The target is an HMA domain-containing protein from Phytohabitans suffuscus.

Target sequence: MPAAFSLTVAGMTTAFTAMDVVSIVENLPGVHRAQASVPAGRVVVDADPAGIDPHTLAAVLTTAGYPSLLEQP

Starting nanobody, numbered sequentially along the chain: QVQLVESGGGLVQAGGSLRLSCAASGFASSDNDFAWYRQAPGKEREWVAAIIYIGGETRYADSVKGRFTISRDNAKNTVYLQMNSLKPEDTAVYYCNVHEVSPEGTYTGYWGQGTQVTVSA

Folding the sequences together gives this model.
């Protein structure tokens, strides 16, 4: 079942970094959509948790230069 | 309905030039930021260049600086990638990526189908 995951994303402070973050996440298997908010420093990811571990989202972004944490409900 | 139409790919000899186009339509807002990505066989998709609507600021990957130029025609909502001094390592499928930006600063992305660029030695 698809679910929404929210991440706090550091370093996503410009149009360029927001586009990059969305593009990185959307290329991961199991991810359907992502939306980034620059004012909030947040990315909401629509993904199938059977296809991707949500902690992988944070790890991939952190490795790409955007320190990230999966937000808890 | 959001539509992205890429064109301008093809076969070119090393040292040659190509111009890619990405025409976007169906967005509710004119605040659309564009990027080009490319993916060579067996490699991960990599960012190439971007241009933002507000202020027209551009950025480039180090591997293409000085050779590629991104530009846009706001009236046509079309973005161009002028590729000069092409090298065989530029061979890839080039993807247009467009982000609609809400007044609150939320980015929602859309991808084109890609256009093949092949640079022969």
């Amino acid at each position: 079942m698809p679910a929404a995951f929210s991440l706090t994303v550091a370093g996503m402070t410009t149009a360029f970094t927001a586009m990059d973050v969305v593009s990185i996440v959307e290329n991961l298997p199991g991810v359907h959509r992502a939306q980034a908010s620059v004012p909030a420093g947040r990315v909401v990811v629509d993904a199938d948790p059977a296809g991707i571990d949500p902690h992988t989202l944070a790890a991939v972004l952190t490795t790409a230069g955007y320190p990230s944490l999966l937000e808890q409900p | 309905q959001v539509q992205l139409v890429e064109s301008g790919g093809g076969l070119v000899q090393a040292g040659g030039s190509l111009r890619l186009s990405c025409a976007a339509s169906g967005f509710a807002s004119s605040d659309n930021d564009f990027a080009w990505y490319r993916q060579a066989p067996g490699k991960e998709r990599e960012w190439v260049a971007a241009i933002i609507y507000i202020g027209g600021e551009t950025r480039y990957a180090d591997s293409v600086k000085g050779r590629f130029t991104i530009s846009r025609d706001n009236a046509k909502n079309t973005v161009y990638l002028q590729m000069n001094s092409l090298k065989p390592e530029d061979t890839a499928v080039y993807y247009c990526n467009v982000h609609e930006v809400s007044p609150e600063g939320t980015y929602t992305g859309y991808w084109g189908q890609g256009t093949q660029v092949t640079v022969s030695a």

The structures here are computed rather than measured, and so is every verdict on whether an edit strengthens, weakens or preserves binding.

## Trial 1: D33V, Y107T, G109M

The D33V, Y107T, G109M variant is predicted to bind more weakly than its parent, the starting design. It has no reliable pose, so only the old contacts offer clues. In CDR1, D33 rests on target M19. In CDR3, G109 grazes target V22 and E26, while Y107 lies against target A15, A18, M19 and V38 and makes a backbone hydrogen bond with A36. Threonine probably cannot cover that nonpolar patch, though any of the edits could contribute.

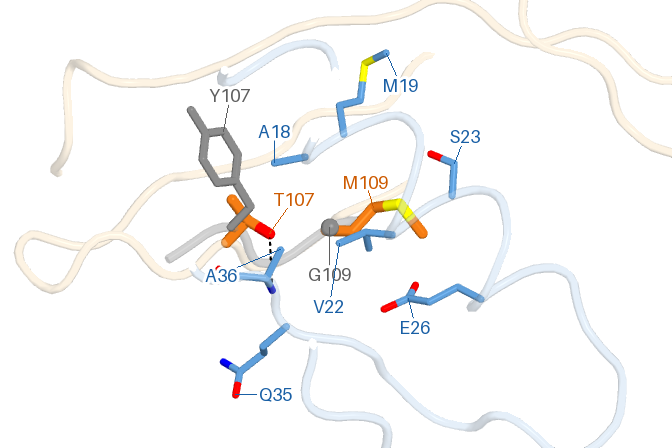
Y107T and G109M near target A18, M19, V22 and E26, with old side chains gray, new ones orange and target residues blue. Dashes in these pictures mark polar contacts in a single prediction; only those that persist from model to model count as bonds in the text.

## Trial 2: E57I, T106V

Predicted affinity after E57I and T106V stands below the parent's. E57 in CDR2 leans on target F16, and T106 in CDR3 on target Q35. Both edits trade a polar side chain for a greasy one, which might seem to suit a phenylalanine, if not a glutamine. But the variant cannot be placed with confidence, leaving the cause open.

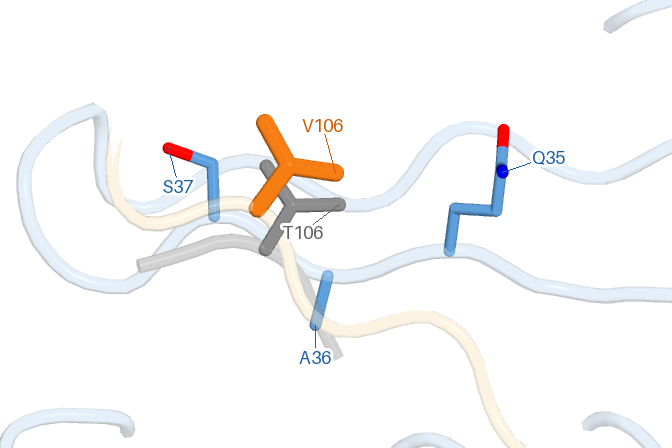
T106V beside target Q35, A36 and S37.

## Trial 3: E57A, R59W

For E57A with R59W, the computed change in binding is a decrease. Both CDR2 residues contact target F16 in the parent, and no dependable pose emerges without them. Glutamate and arginine have flexible carbon stems that can lie along a ring, a fit that short alanine and rigid tryptophan may not reproduce.

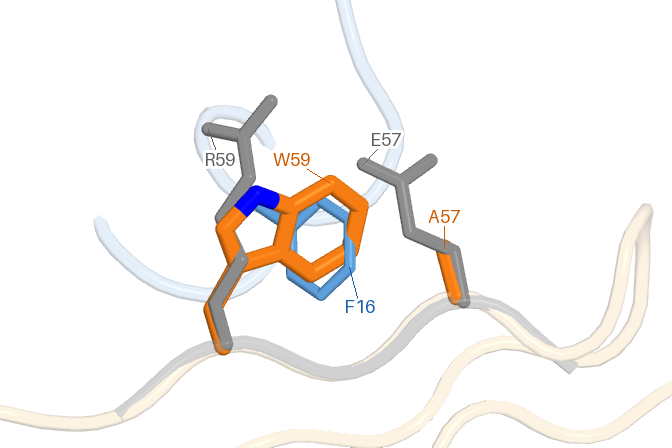
R59W and E57A around target F16, laid onto the parent's pose.

## Trial 4: G105T, T108R

Put simply, G105T and T108R are predicted to make the binder stick more tightly. Position 105 exchanges a backbone hydrogen bond with target V38 for contact with Q35. Position 108 gives up its hydrogen bond to target Q35, instead lying against R33 and pairing backbones with A34.

The binder's E104 now reaches target S37 and P39, and T106 reaches A18, while Y37 loses target S23 and Y107 loses A15. CDR3 appears to have slid along the target's strand, perhaps to a better fit. This variant becomes the parent.

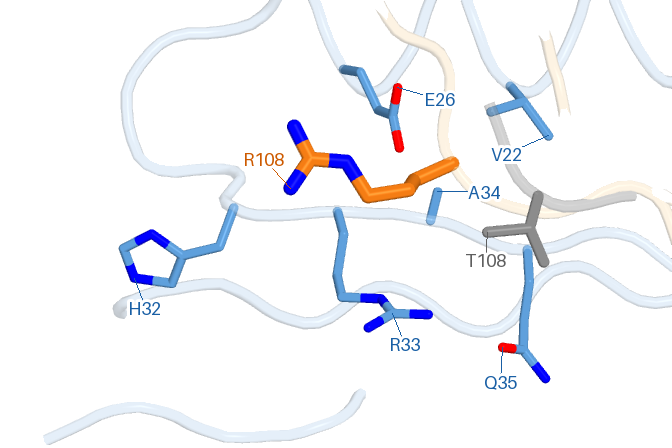
T108R near target R33, A34 and Q35.

## Trial 5: E57V, T106A

The E57V, T106A variant is expected to bind far more weakly than the parent, and its placement is uncertain. In the shifted loop, T106 touches target A18 and M19 and pairs backbones with A36. Alanine could keep that bond but would fill less space. Valine, meanwhile, shortens the side chain that meets target F16.

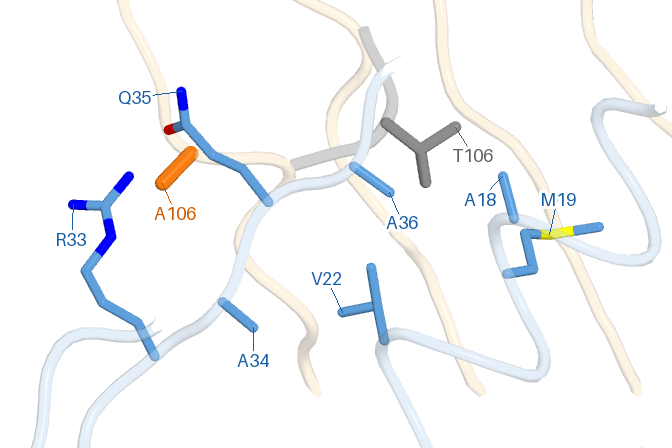
T106A near target A18, M19 and A36, laid onto the parent's pose.

## Trial 6: Y53F, H99F, T105G

Modelled affinity after Y53F, H99F and T105G stands above the parent's. Position 53 in CDR2 has no steady target contact either way. F99 in CDR3 meets target M19 and V22 as histidine did, but its nonpolar ring plausibly suits them better.

Restoring G105 trades the contact with target Q35 for the original backbone bond to V38. In the framework, Y37 regains target S23 and R45 forms a hydrogen bond to N27, while the contacts that E104 and T106 gained in trial 4 disappear. All three edits carry forward, along with R108.

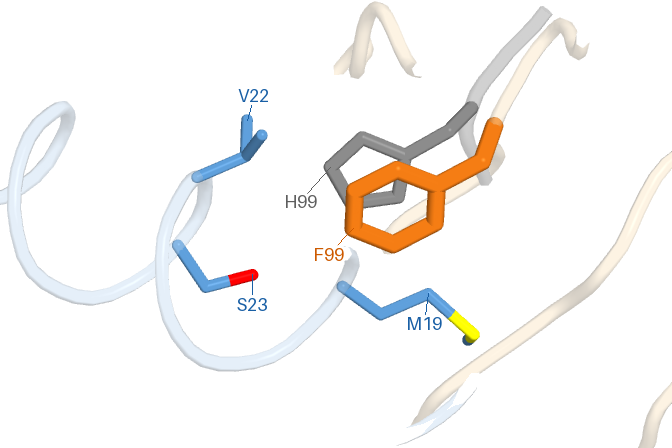
H99F beside target M19, V22 and S23.

## Trial 7: S30N, I52T, E104D

For S30N, I52T and E104D, the predicted change in binding is an increase. Position 30 in CDR1 stays off the interface, and position 104 only brushes target P39 before and after. In CDR2, the smaller, more polar T52 keeps target F16 but lets go of A15. These contacts do not explain the gain. The variant is the new parent.

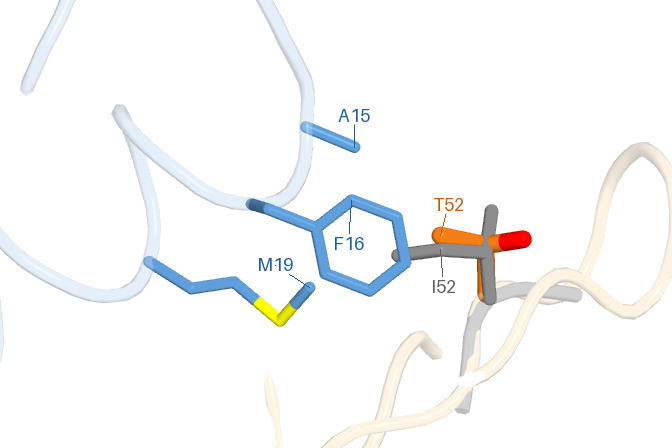
I52T near target A15, F16 and M19.

## Trial 8: F34Y, F99P, G109L

In plain terms, F34Y, F99P and G109L are predicted to make the binder stick far less tightly. No trustworthy pose results. Binder F34 only skims target M19 in the parent, so the other sites look more suspect. Proline removes the ring covering target M19 and V22 and constrains the backbone. Leucine adds bulk where G109 comes close enough for a backbone hydrogen bond to target R33.

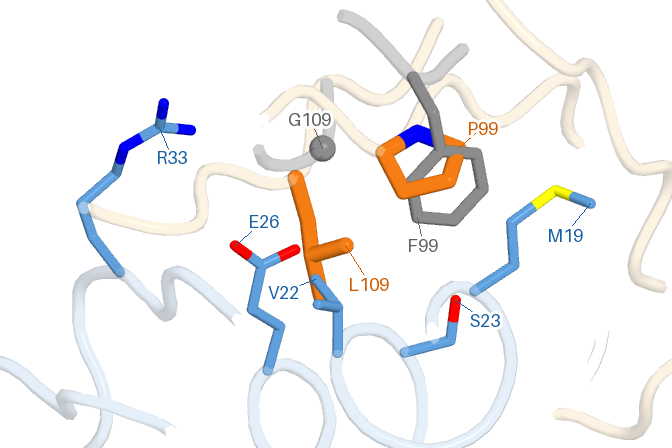
F99P and G109L near target M19, V22, E26 and R33, laid onto the parent's pose.

## Trial 9: I51Y, Y107H

The I51Y, Y107H variant is predicted to show much weaker binding than the parent. H107 keeps target A15, A18 and the backbone bond with A36, but loses M19 and V38. G105 also loses its bond to target V38. The smaller, more polar ring likely leaves that patch partly uncovered. Y51, at a CDR2 position that had no steady contact, adds only glancing touches on target F16 and M19.

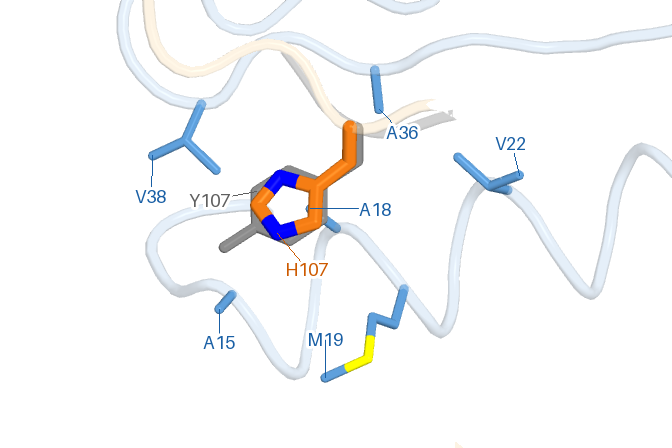
Y107H among target A15, A18, M19, A36 and V38.

## Trial 10: T52Q, N97G, G105V

Predicted affinity after T52Q, N97G and G105V falls far below the parent's. Two edits add contacts: Q52 reaches target A15 as well as F16, and V105 touches target P39 while keeping the backbone bond with V38. Glycine at 97, however, erases CDR3's hydrogen bond to target S23. That is the most visible loss, although this trial cannot separate the three effects.

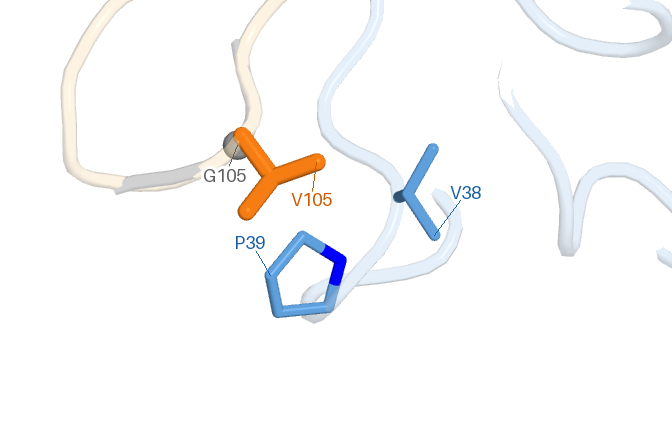
G105V beside target V38 and P39.

## Trial 11: I51L, R59Y, G109A

The computed effect of I51L, R59Y and G109A is a large decrease in binding. L51 stays clear of the target. Y59 still meets target F16 and framework W47 joins it, but T52 and E57 lose their hold on that ring. A109 lacks the backbone bond to target R33 and only grazes V22, E26 and R33, suggesting that even a methyl group may hold the loop away.

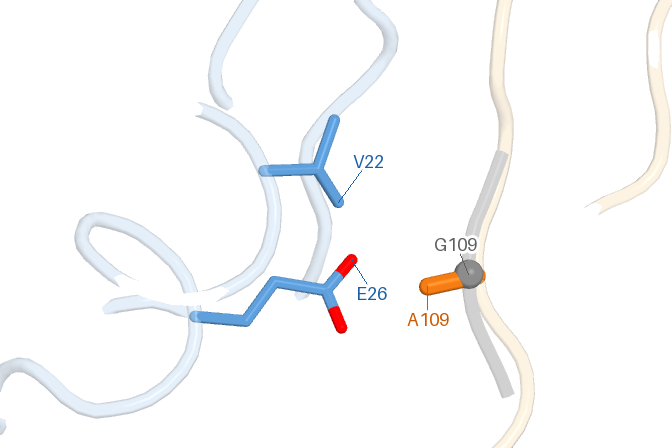
G109A next to target V22 and E26.

## Trial 12: T52P, F99Y

Simply put, T52P and F99Y are expected to loosen the binder's grip greatly. The model finds no convincing arrangement for the complex. Proline could distort CDR2 where T52 meets target F16, and tyrosine brings a hydroxyl to the nonpolar contact with target M19 and V22. Either could be responsible.

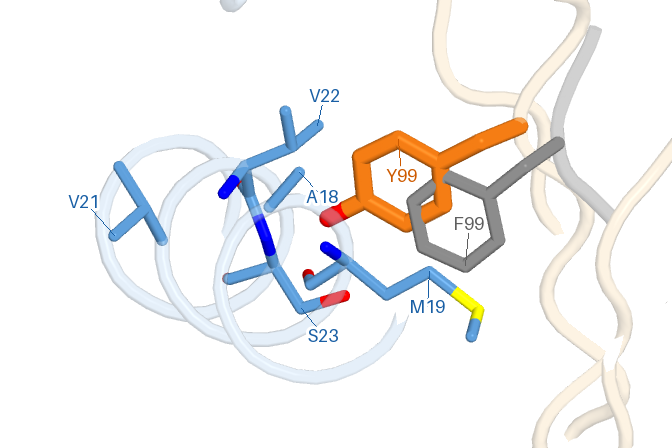
F99Y near target M19, V22 and S23, laid onto the parent's pose.

## Trial 13: A50G, Y107R, R108K

The A50G, Y107R, R108K variant is predicted to bind far more weakly than the parent, with no reliable pose. Glycine removes the CDR2 methyl group touching target F16, and arginine puts a charge on the nonpolar patch that Y107 covers. R108 lies against target R33 and Q35, and lysine does nothing to relieve the pairing of like charges with R33.

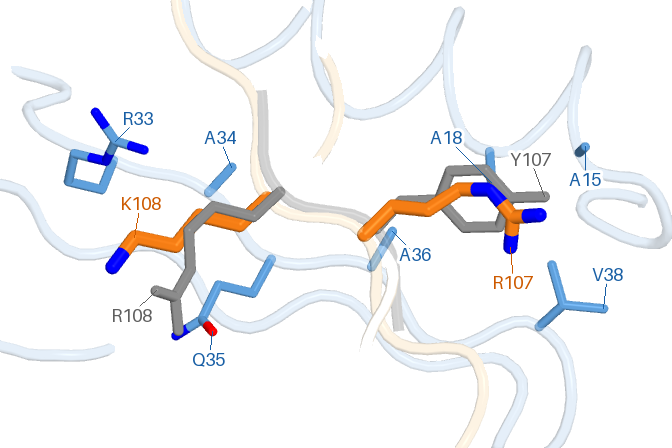
Y107R and R108K near target A18, R33, Q35 and V38.

## Trial 14: N97E, F99N, G109W

Computed affinity after N97E, F99N and G109W sits well below the parent's. The pose is unresolved, but each edit has a plausible cost. Glutamate lengthens and charges the partner of target S23, asparagine offers little nonpolar surface to target M19 and V22, and tryptophan may crowd the backbone bond to target R33.

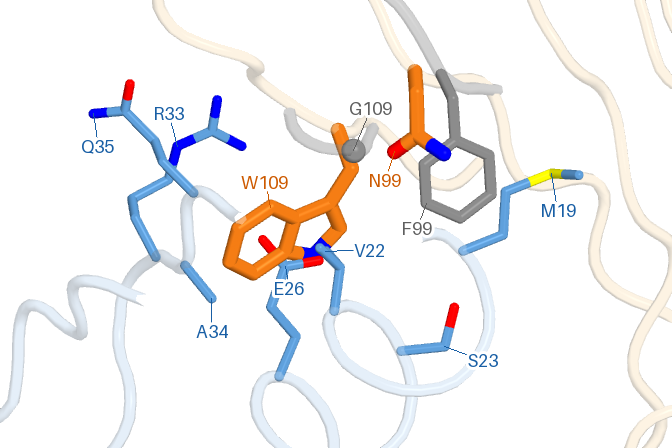
G109W and F99N near target M19, V22, E26 and R33, laid onto the parent's pose.

## Trial 15: N97G, F99M, R108S

For N97G, F99M and R108S, the predicted change in binding is a steep drop. M99 retains target M19 and V22. S108 removes the like-charge pairing and hydrogen bonds to target Q35, while binder Y110 picks up R33. But G97 loses target S23, Y37 shifts its hydrogen bond from S23 to the backbone of target M19, and G105 loses its bond with target V38. Those losses probably outweigh the new contacts.

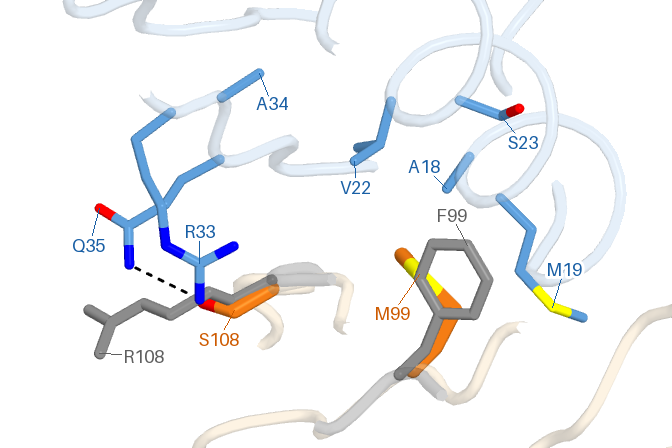
F99M and R108S near target M19, V22, R33 and Q35.

## Trial 16: F34W, I51V

Put simply, F34W and I51V make the modelled binder stick less tightly. W34 skims target M19 just as phenylalanine did, and V51 gains only a faint touch on the same residue. The contacts do not account for the decline, which may instead reflect packing inside the nanobody.

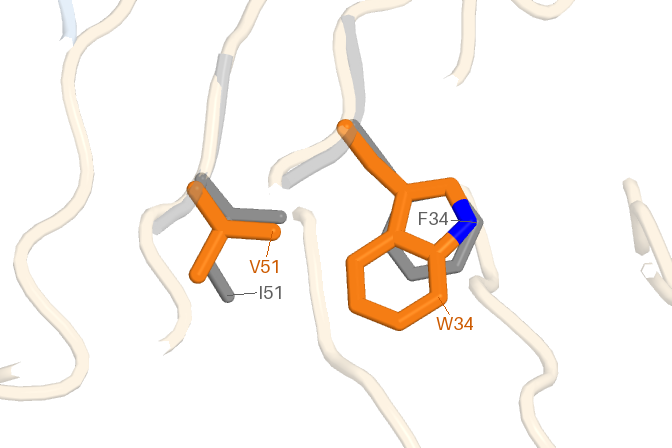
F34W and I51V, with no target residue close enough to be drawn.

## Trial 17: R59V, G105R

The R59V, G105R variant is expected to bind much more weakly than the parent. V59 still touches target F16, and R105 keeps the backbone bond with target V38 while adding contact with V38 and P39. Elsewhere, framework R45 no longer nestles against target N27. Valine may cover F16 less well, but these modest changes hardly explain so large a drop.

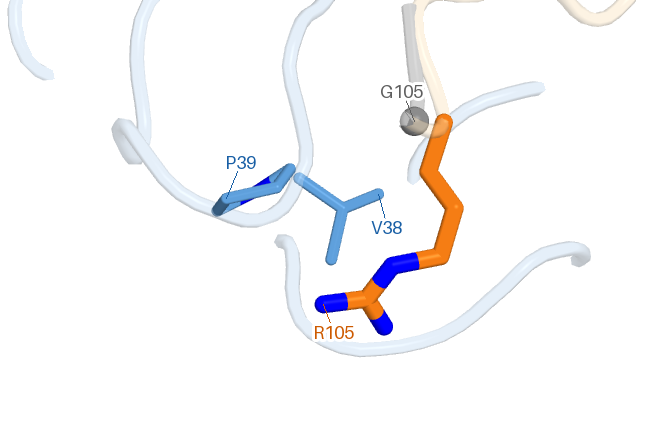
G105R beside target V38 and P39.

## Trial 18: N30S, F99H

Predicted affinity after N30S and F99H, both returns to starting residues, stands far below the parent's. H99 still meets target M19 and V22, though R45 again loses its packing against target N27. Because position 30 has no steady target contact in either form, the more polar ring at 99 is the likelier cause. That agrees with trial 6, although neither trial tests it alone.

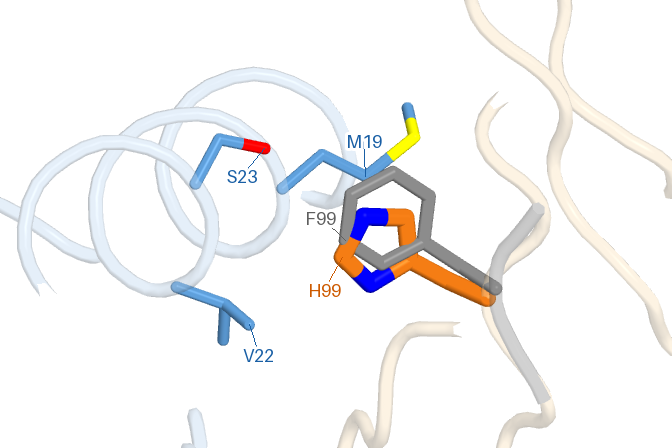
F99H beside target M19, V22 and S23.

## Trial 19: R59V, T106L, G109W

With R59V, T106L and G109W, computed binding decreases sharply, and the variant cannot be positioned reliably. Valine shortens a side chain flanking target F16. Leucine adds bulk where T106 only brushes target Q35, A36 and S37. Tryptophan again replaces the glycine that bonds to target R33, and may simply have no room.

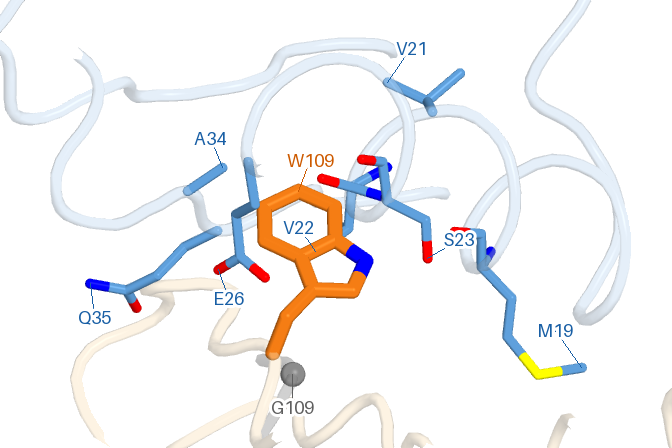
G109W near target V22, S23 and E26, laid onto the parent's pose.

## What this target wants

The best design is the one from trial 7, carrying S30N, I52T, Y53F, H99F, E104D and T108R. Its predicted binding is far better than the starting design's, with moderate confidence in the modelled interface.

Final sequence: QVQLVESGGGLVQAGGSLRLSCAASGFASNDNDFAWYRQAPGKEREWVAAITFIGGETRYADSVKGRFTISRDNAKNTVYLQMNSLKPEDTAVYYCNVFEVSPDGTYRGYWGQGTQVTVSA

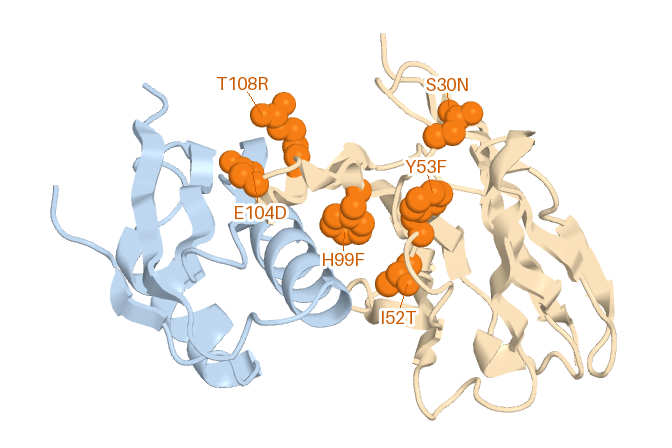
The final complex, with the target pale blue, the binder pale orange and side chains that differ from the start as orange spheres.

Edits always came in groups, so preferences at single positions are inferences. On the target's helix, the predictions favor nonpolar cover: phenylalanine at binder position 99 over target M19 and V22, and tyrosine at 107 across A15, A18, M19 and V38. Target F16 is best surrounded by the binder's small A50 and T52 and long, flexible E57 and R59.

Further along the helix, they favor hydrogen bonding partners: binder Y37 and N97 for target S23, W111 for E26, and R45 for N27. Along the target's strand and adjoining loop, the backbone matters, with binder G109, Y107 and G105 bonding to target R33, A36 and V38. Arginine at 108 appears in every improved design despite the like charge of target R33.

The predictions argue against any side chain at 109, smaller or charged replacements for Y107, giving up N97 or F99, and hydrophobic swaps at 57 and 59. Extra contacts alone are a poor guide, since several variants gain them and are still predicted to bind far more weakly.